Substitutions in a nanobody against a cyanobacterial CHP02436-containing protein

Target, a CHP02436-containing protein from Cyanobacteriota (possibly a single domain): MNQQQHITDRTFNFAVRIVNLCKILDEKPGVGRVLYKQLIRSGTSIGANVEESQSAQSKADFVSKLQIALKEAKETKYWLRILVTTSIVEEHKLLPLITENEEIIKVLAAIVVKTKQNQSS

Starting nanobody, numbered sequentially like the target: EVQLVESGGGLVQAGGSLRLFCAASGFTVSSSDMAWLRQAPGKRREWVALILPYGTTNYAKSVKDRFTISRDNAKNTVSLQMNSLKPEDTAIYFCAKVDGLEDIDDFSWGQGTQVTVSS

The predicted pose of the binder on its target:
Amino acid sequence: MNQQQHITDRTFNFAVRIVNLCKILDEKPGVGRVLYKQLIRSGTSIGANVEESQSAQSKADFVSKLQIALKEAKETKYWLRILVTTSIVEEHKLLPLITENEEIIKVLAAIVVKTKQNQSS
Amino acid sequence: EVQLVESGGGLVQAGGSLRLFCAASGFTVSSSDMAWLRQAPGKRREWVALILPYGTTNYAKSVKDRFTISRDNAKNTVSLQMNSLKPEDTAIYFCAKVDGLEDIDDFSWGQGTQVTVSS
């Protein structure tokens, strides 16, 4: 079945994976239990802002929502890097999430750049 | 039931090439995070290559530009093309379904295929 990838579906699926990681972090005592609260907020906010952008009333509003999503995606990468660097989660377990997070950042940045170019013409 | 069967390993001279195959059953590779990992004697398993459902790939630094992971959705297989092989690539290579965030023992694994690279 040919389905076009859609950033909305992609960021929703990413948020689900972040929630599942945070459930695991919540089960264990220690600093991971504290850190996941920041991670879950930023990681789920990416898709939330992408969803809101689909109802944007202007290109400026659309860009504003995607810029927020982009900021949240970069913050999420920061928290994932902390989890790996501190050995709270082994790198091989987080590699798929970190890989997808980096791709989401690239896709969001590209959409913002493209949309801003269209605004100037 | 989930099953993974690796093949294509063998003995090869340094600088040579091998292609590994992973036949999957009980699930669809196109909708799963799939990976190749390897384990040398006395060492921990390490990531080699990763392919995600959206087509994104990632490689360990030590194999980047030499190895290529791909999948064939029609045959439900994952493959690893290994070029410019070095003696340090000698290991048992495992195909894994790596969707979970649980312990490494919760991944679905094959039995592995031995790759030996002689100098």

All structures and binding effects here were predicted, not measured, and experiments might disagree.

1. The first trial placed V98Y and G100D in the binder's CDR3. Neither old residue had contacts that could be assigned, because the starting design had no reliable position on the target. Predicted affinity went sharply up, and the variant became the baseline, the best design so far. Y98 hydrogen-bonded to the backbone of target H92 and lay against target P96, while D100 made no lasting contact. The tyrosine plausibly supplied an anchor, although the two substitutions were not tested apart.

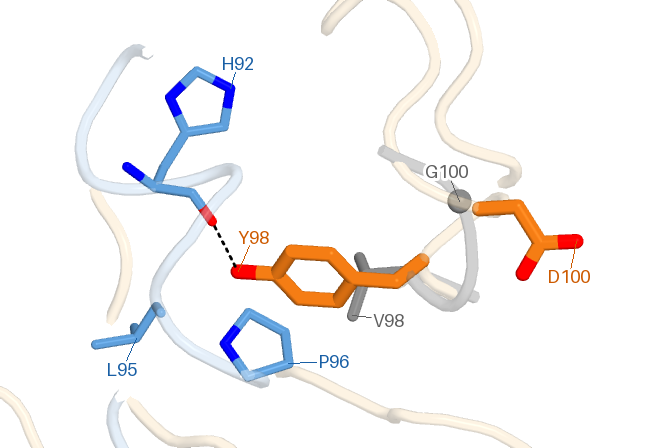
V98Y and G100D near target H92, L95 and P96, with old side chains gray, new ones orange and target residues blue. In every panel, a dashed line is a polar contact in that particular model; the text follows the consensus of the predictions, so the two can differ.

2. D33Y in CDR1 was paired with L101D in CDR3. Binder D33 had formed a salt bridge with target R17 and touched target P96; L101 had rested against target L21, I24 and K93. Predicted binding with the pair worsened greatly. The nanobody could no longer be placed with confidence. Losing either the charge pair or the nonpolar contact could have been responsible.

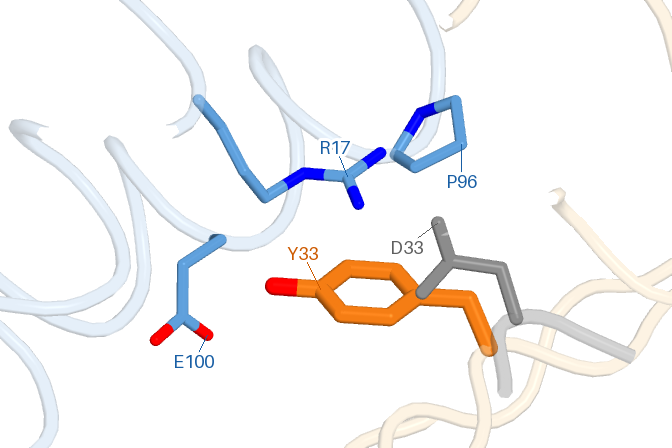
D33Y with target R17, P96 and E100.

3. T56R in CDR2 came with F107M in CDR3. T56 had hydrogen-bonded to target R10 and touched target E103, and F107 had leaned on target H92. With these substitutions, the modelled complex seemed more loosely bound. R56 formed a salt bridge with target E103 and binder Y54 reached target E100, but the bond to R10 was gone and M107 only grazed H92. The new contacts apparently did not repay those losses.

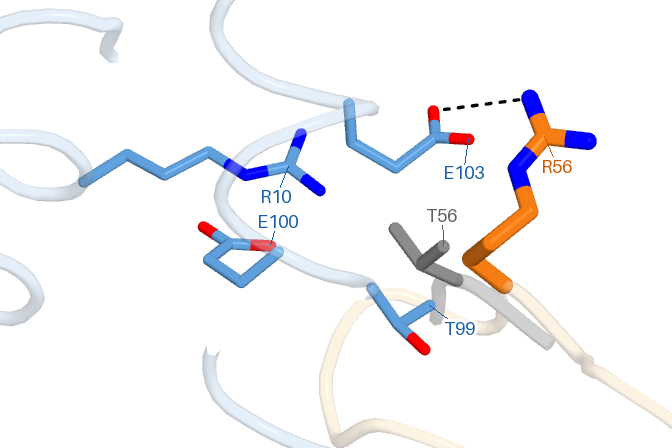
T56R with target R10, T99, E100 and E103.

4. D33R reversed the charge facing target R17, while N58Y replaced a CDR2 asparagine that had touched and hydrogen-bonded to target T99. What the pair produced was much weaker predicted binding. No dependable arrangement of the complex emerged. Repulsion between arginines and crowding by the tyrosine were both possible causes.

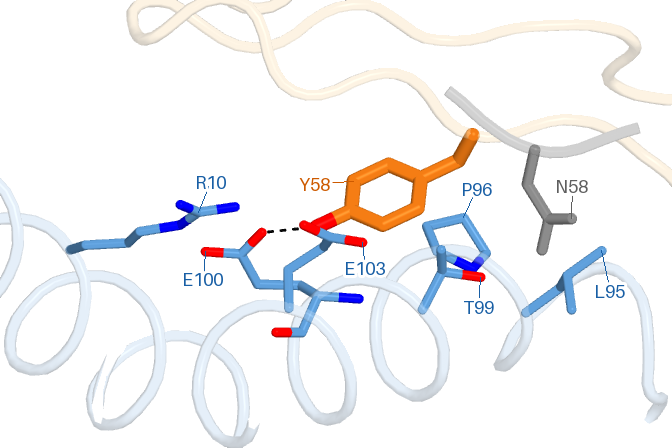
N58Y with target R10, L95, P96, T99, E100 and E103.

5. N58Y was next made alone, removing the amide that bonded to target T99 but leaving binder D33 in place. After this substitution, the binder showed a large loss in computed affinity relative to the baseline. Its placement was again uncertain, suggesting that the site suited a small polar group better than a bulky ring. Since N58Y was enough for a large loss, trial 4 said little about D33R.

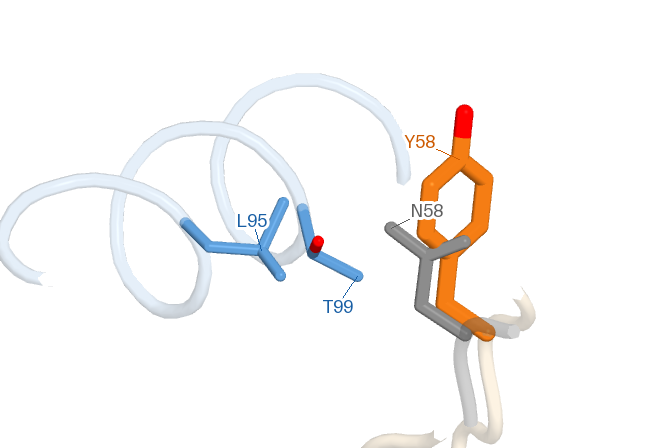
N58Y with target L95 and T99.

6. L101Y put an aromatic ring where the CDR3 leucine had met target L21, I24 and K93. Taken on its own, it appeared roughly neutral for predicted binding and was not kept. Y101 touched target N20, L21, K93, L94 and L97 and hydrogen-bonded to the K93 backbone, while binder D100 gained a salt bridge with target R17. These richer contacts did not explain the unchanged result.

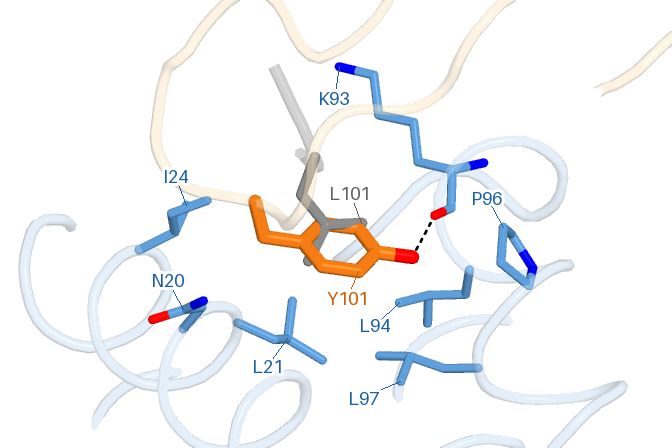
L101Y with target N20, L21, I24, K93, L94 and L97.

7. D33Y was combined with F107Y, changing the binder residues that had paired with target R17 and rested on target H92. Predicted affinity went steeply down, and no trustworthy placement remained. The substitution shared with trial 2 cast suspicion on the loss of D33, although the added hydroxyl at binder position 107 could also have contributed.

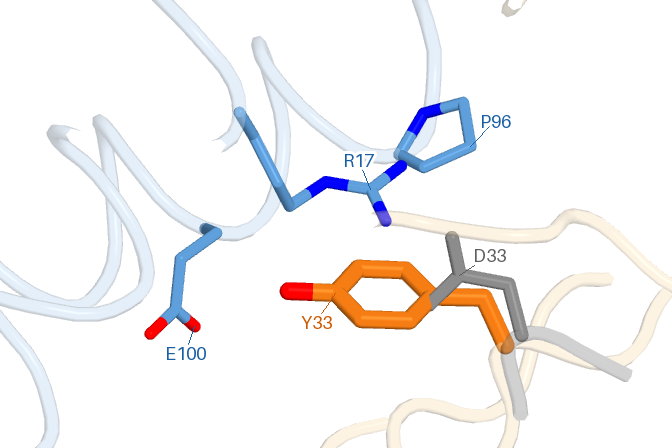
D33Y beside target R17, P96 and E100.

8. Y98R replaced the CDR3 tyrosine that had bonded to the backbone of target H92 and covered target P96. Binding with Y98R worsened in the prediction. R98 still touched P96 and found the backbone of target K93, but its positive charge lay close to target R17. Repulsion there probably made it a poorer fit than the neutral ring.

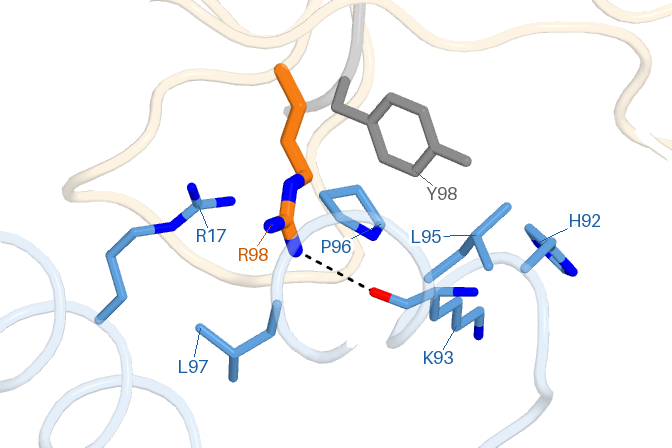
Y98R with target R17, H92, K93 and P96.

9. L52N in CDR2 was paired with I104T in CDR3. L52 had lain against target P96, T99 and E100, whereas I104 had only brushed target H92 and K93. With both substitutions, the modelled complex seemed more tightly bound, and this became the baseline. N52 hydrogen-bonded to target E100, which binder Y54 now also touched; T104 scarcely reached K93. Giving the glutamate a polar partner was the likelier explanation, but I104T could have had a share.

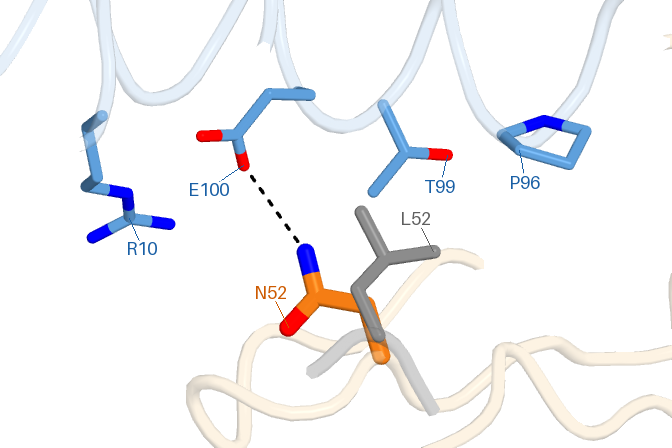
L52N with target R10, P96, T99 and E100.

10. T56I removed the hydroxyl from the CDR2 residue that had bonded to target R10 and touched target E103. What it produced was weaker predicted binding. I56 kept the E103 contact, and binder framework residue L37 reached target H92, but the hydrogen bond was lost. Because both side chains branch in the same place, the comparison pointed to polarity as the useful property.

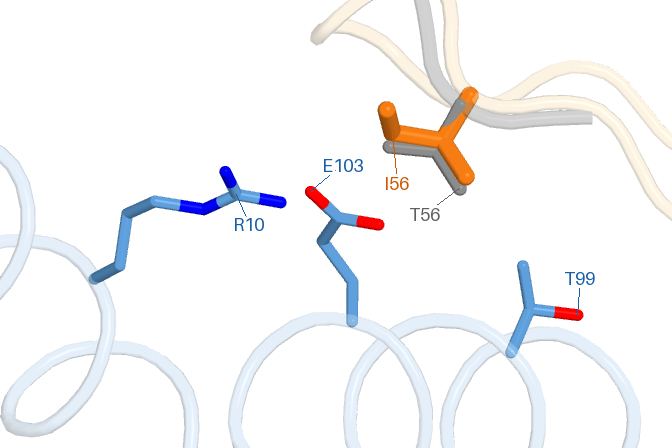
T56I with target R10, T99 and E103.

11. D33L and the CDR3 substitution E102N neutralized two binder acids. Both had formed salt bridges with target R17, with D33 also touching target P96 and E102 target L97. After the change, computed affinity fell far below the baseline. The complex was too uncertain for new contacts to be read, but withdrawing negative charge from around R17 was a reasonable explanation.

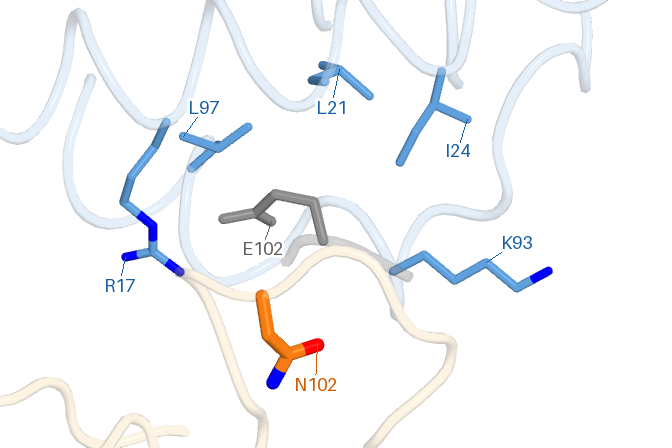
E102N, with the variant overlaid on the earlier design's pose, near target R17, L21, I24, K93 and L97.

12. D33V and E102W replaced the same two partners of target R17 with hydrophobic residues. Taken together, they appeared to disfavor predicted binding strongly. V33 retained contact with target P96, and W102 spread over target L21, I24, K93, L94 and L97. Binder D100 took up a salt bridge with R17, while binder D103 came near the like charge of target E27. Broader packing and a substitute bridge seemingly could not offset the lost acids and the possible repulsion.

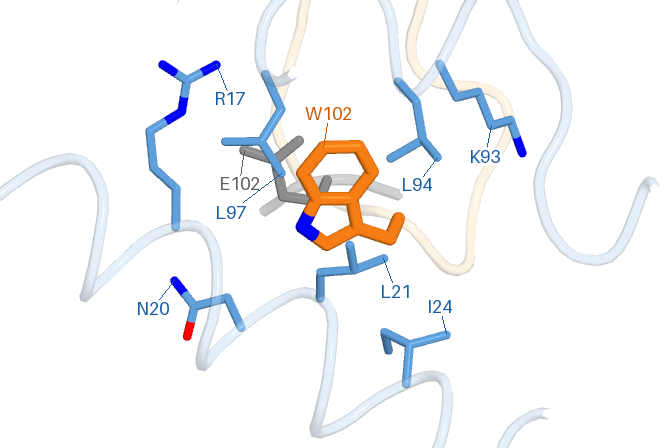
E102W with target R17, L21, I24, K93, L94 and L97.

13. T56N placed an amide where the binder's threonine had bonded to target R10 and touched target E103. Predicted affinity stayed about flat, so T56 was retained. N56 hydrogen-bonded to both target residues and still lay against E103. Alongside trials 3 and 10, this suggested that keeping the bond to R10 mattered more than adding one to E103.

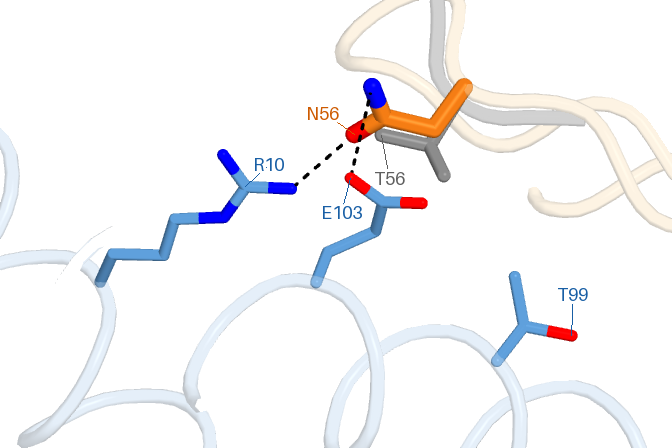
T56N with target R10, T99 and E103.

14. L101D was made alone, on a baseline in which the CDR3 leucine only skimmed target I24. Predicted binding with L101D held about level, and the baseline stood. D101 made only glancing contact with target N20, so probably little was lost or gained. This hinted that D33Y had driven the loss in trial 2, though L101 had been more engaged in that earlier design.

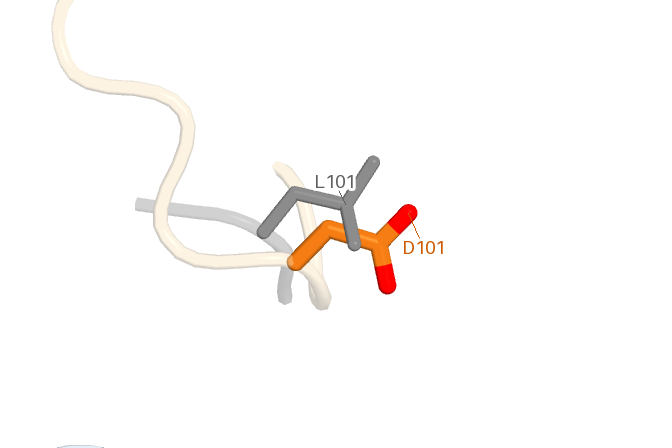
L101D, with no target residue near enough to be drawn.

15. Y54E exchanged a CDR2 ring that had rested on target R10 and E100 for an acid. With Y54E, the modelled complex seemed more loosely bound. E54 touched R10 without forming a salt bridge and no longer met E100, although binder L37 gained contact with target H92. A neutral ring likely suited this patch of mixed charge better than a carboxylate did.

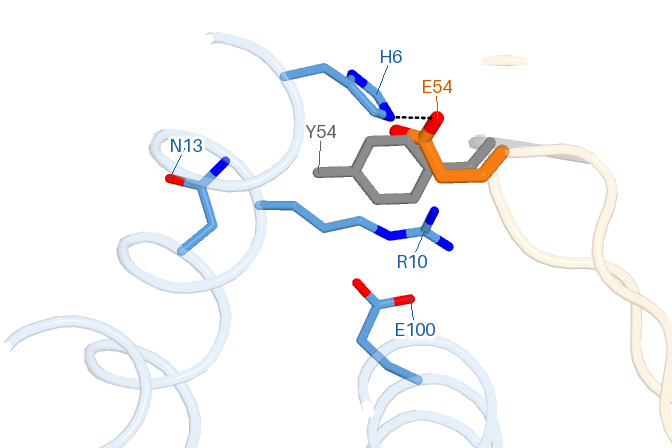
Y54E with target H6, R10, N13 and E100.

16. L101Y was tried on the baseline carrying N52 and T104, where the leucine had little contact beyond a brush with target I24. What it produced was tighter predicted binding, and it was kept. Y101 lay against target N20, L21, K93 and L97 and hydrogen-bonded to the K93 backbone, while binder L37 met target H92. The contrast with trial 6 suggested that tyrosine had more to offer once the leucine it replaced was poorly engaged.

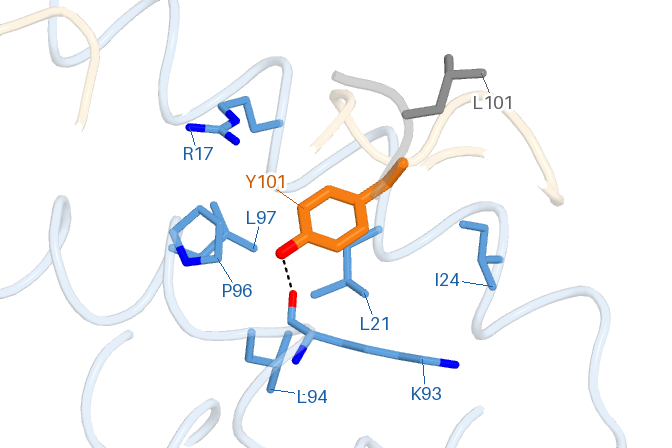
L101Y with target R17, L21, I24, K93 and L97.

The best design came from trial 16 and carried L52N, V98Y, G100D, L101Y and I104T. It was predicted to bind far better than the start, with moderate confidence in its interface.

Final sequence: EVQLVESGGGLVQAGGSLRLFCAASGFTVSSSDMAWLRQAPGKRREWVALINPYGTTNYAKSVKDRFTISRDNAKNTVSLQMNSLKPEDTAIYFCAKYDDYEDTDDFSWGQGTQVTVSS

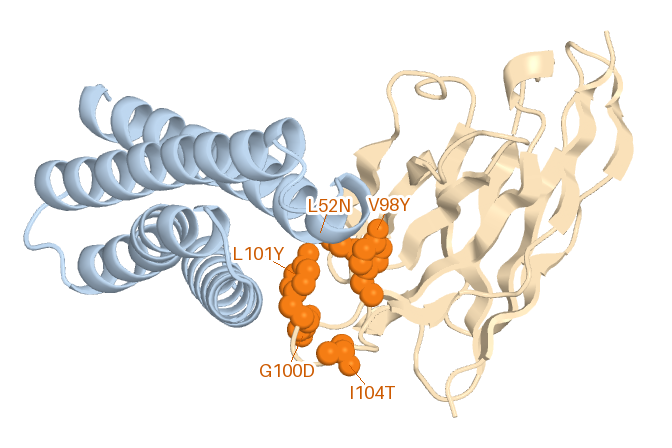
The whole final complex, with the target pale blue, the binder pale orange and side chains that differ from the start as orange spheres.

On this largely helical site, the predictions favored a binder with acids facing target R17. Binder D33 and D100 filled that role in the final design, as D33 and E102 had earlier. Every variant lacking D33 fared far worse, although each also carried a second substitution. Tyrosines were favored at binder positions 98 and 101, where they combined packing with hydrogen bonds to the backbone of target H92 and K93; the benefit at 101 depended on the rest of the design.

In CDR2, the predictions favored small, neutral hydrogen-bonding residues: N52 toward target E100, threonine or asparagine at 56 toward target R10, and N58 toward target T99. The ring of binder Y54 spanned target H6, R10 and E100. Binder L37, W47, L50 and F107 added packing along the target stretch from E91 to T99, though none was tested alone. The changes to avoid, on these predictions, were stripping the acids near target R17 and giving the binder a positive charge at 98, an acid at 54, a nonpolar residue at 56 or a bulky ring at 58.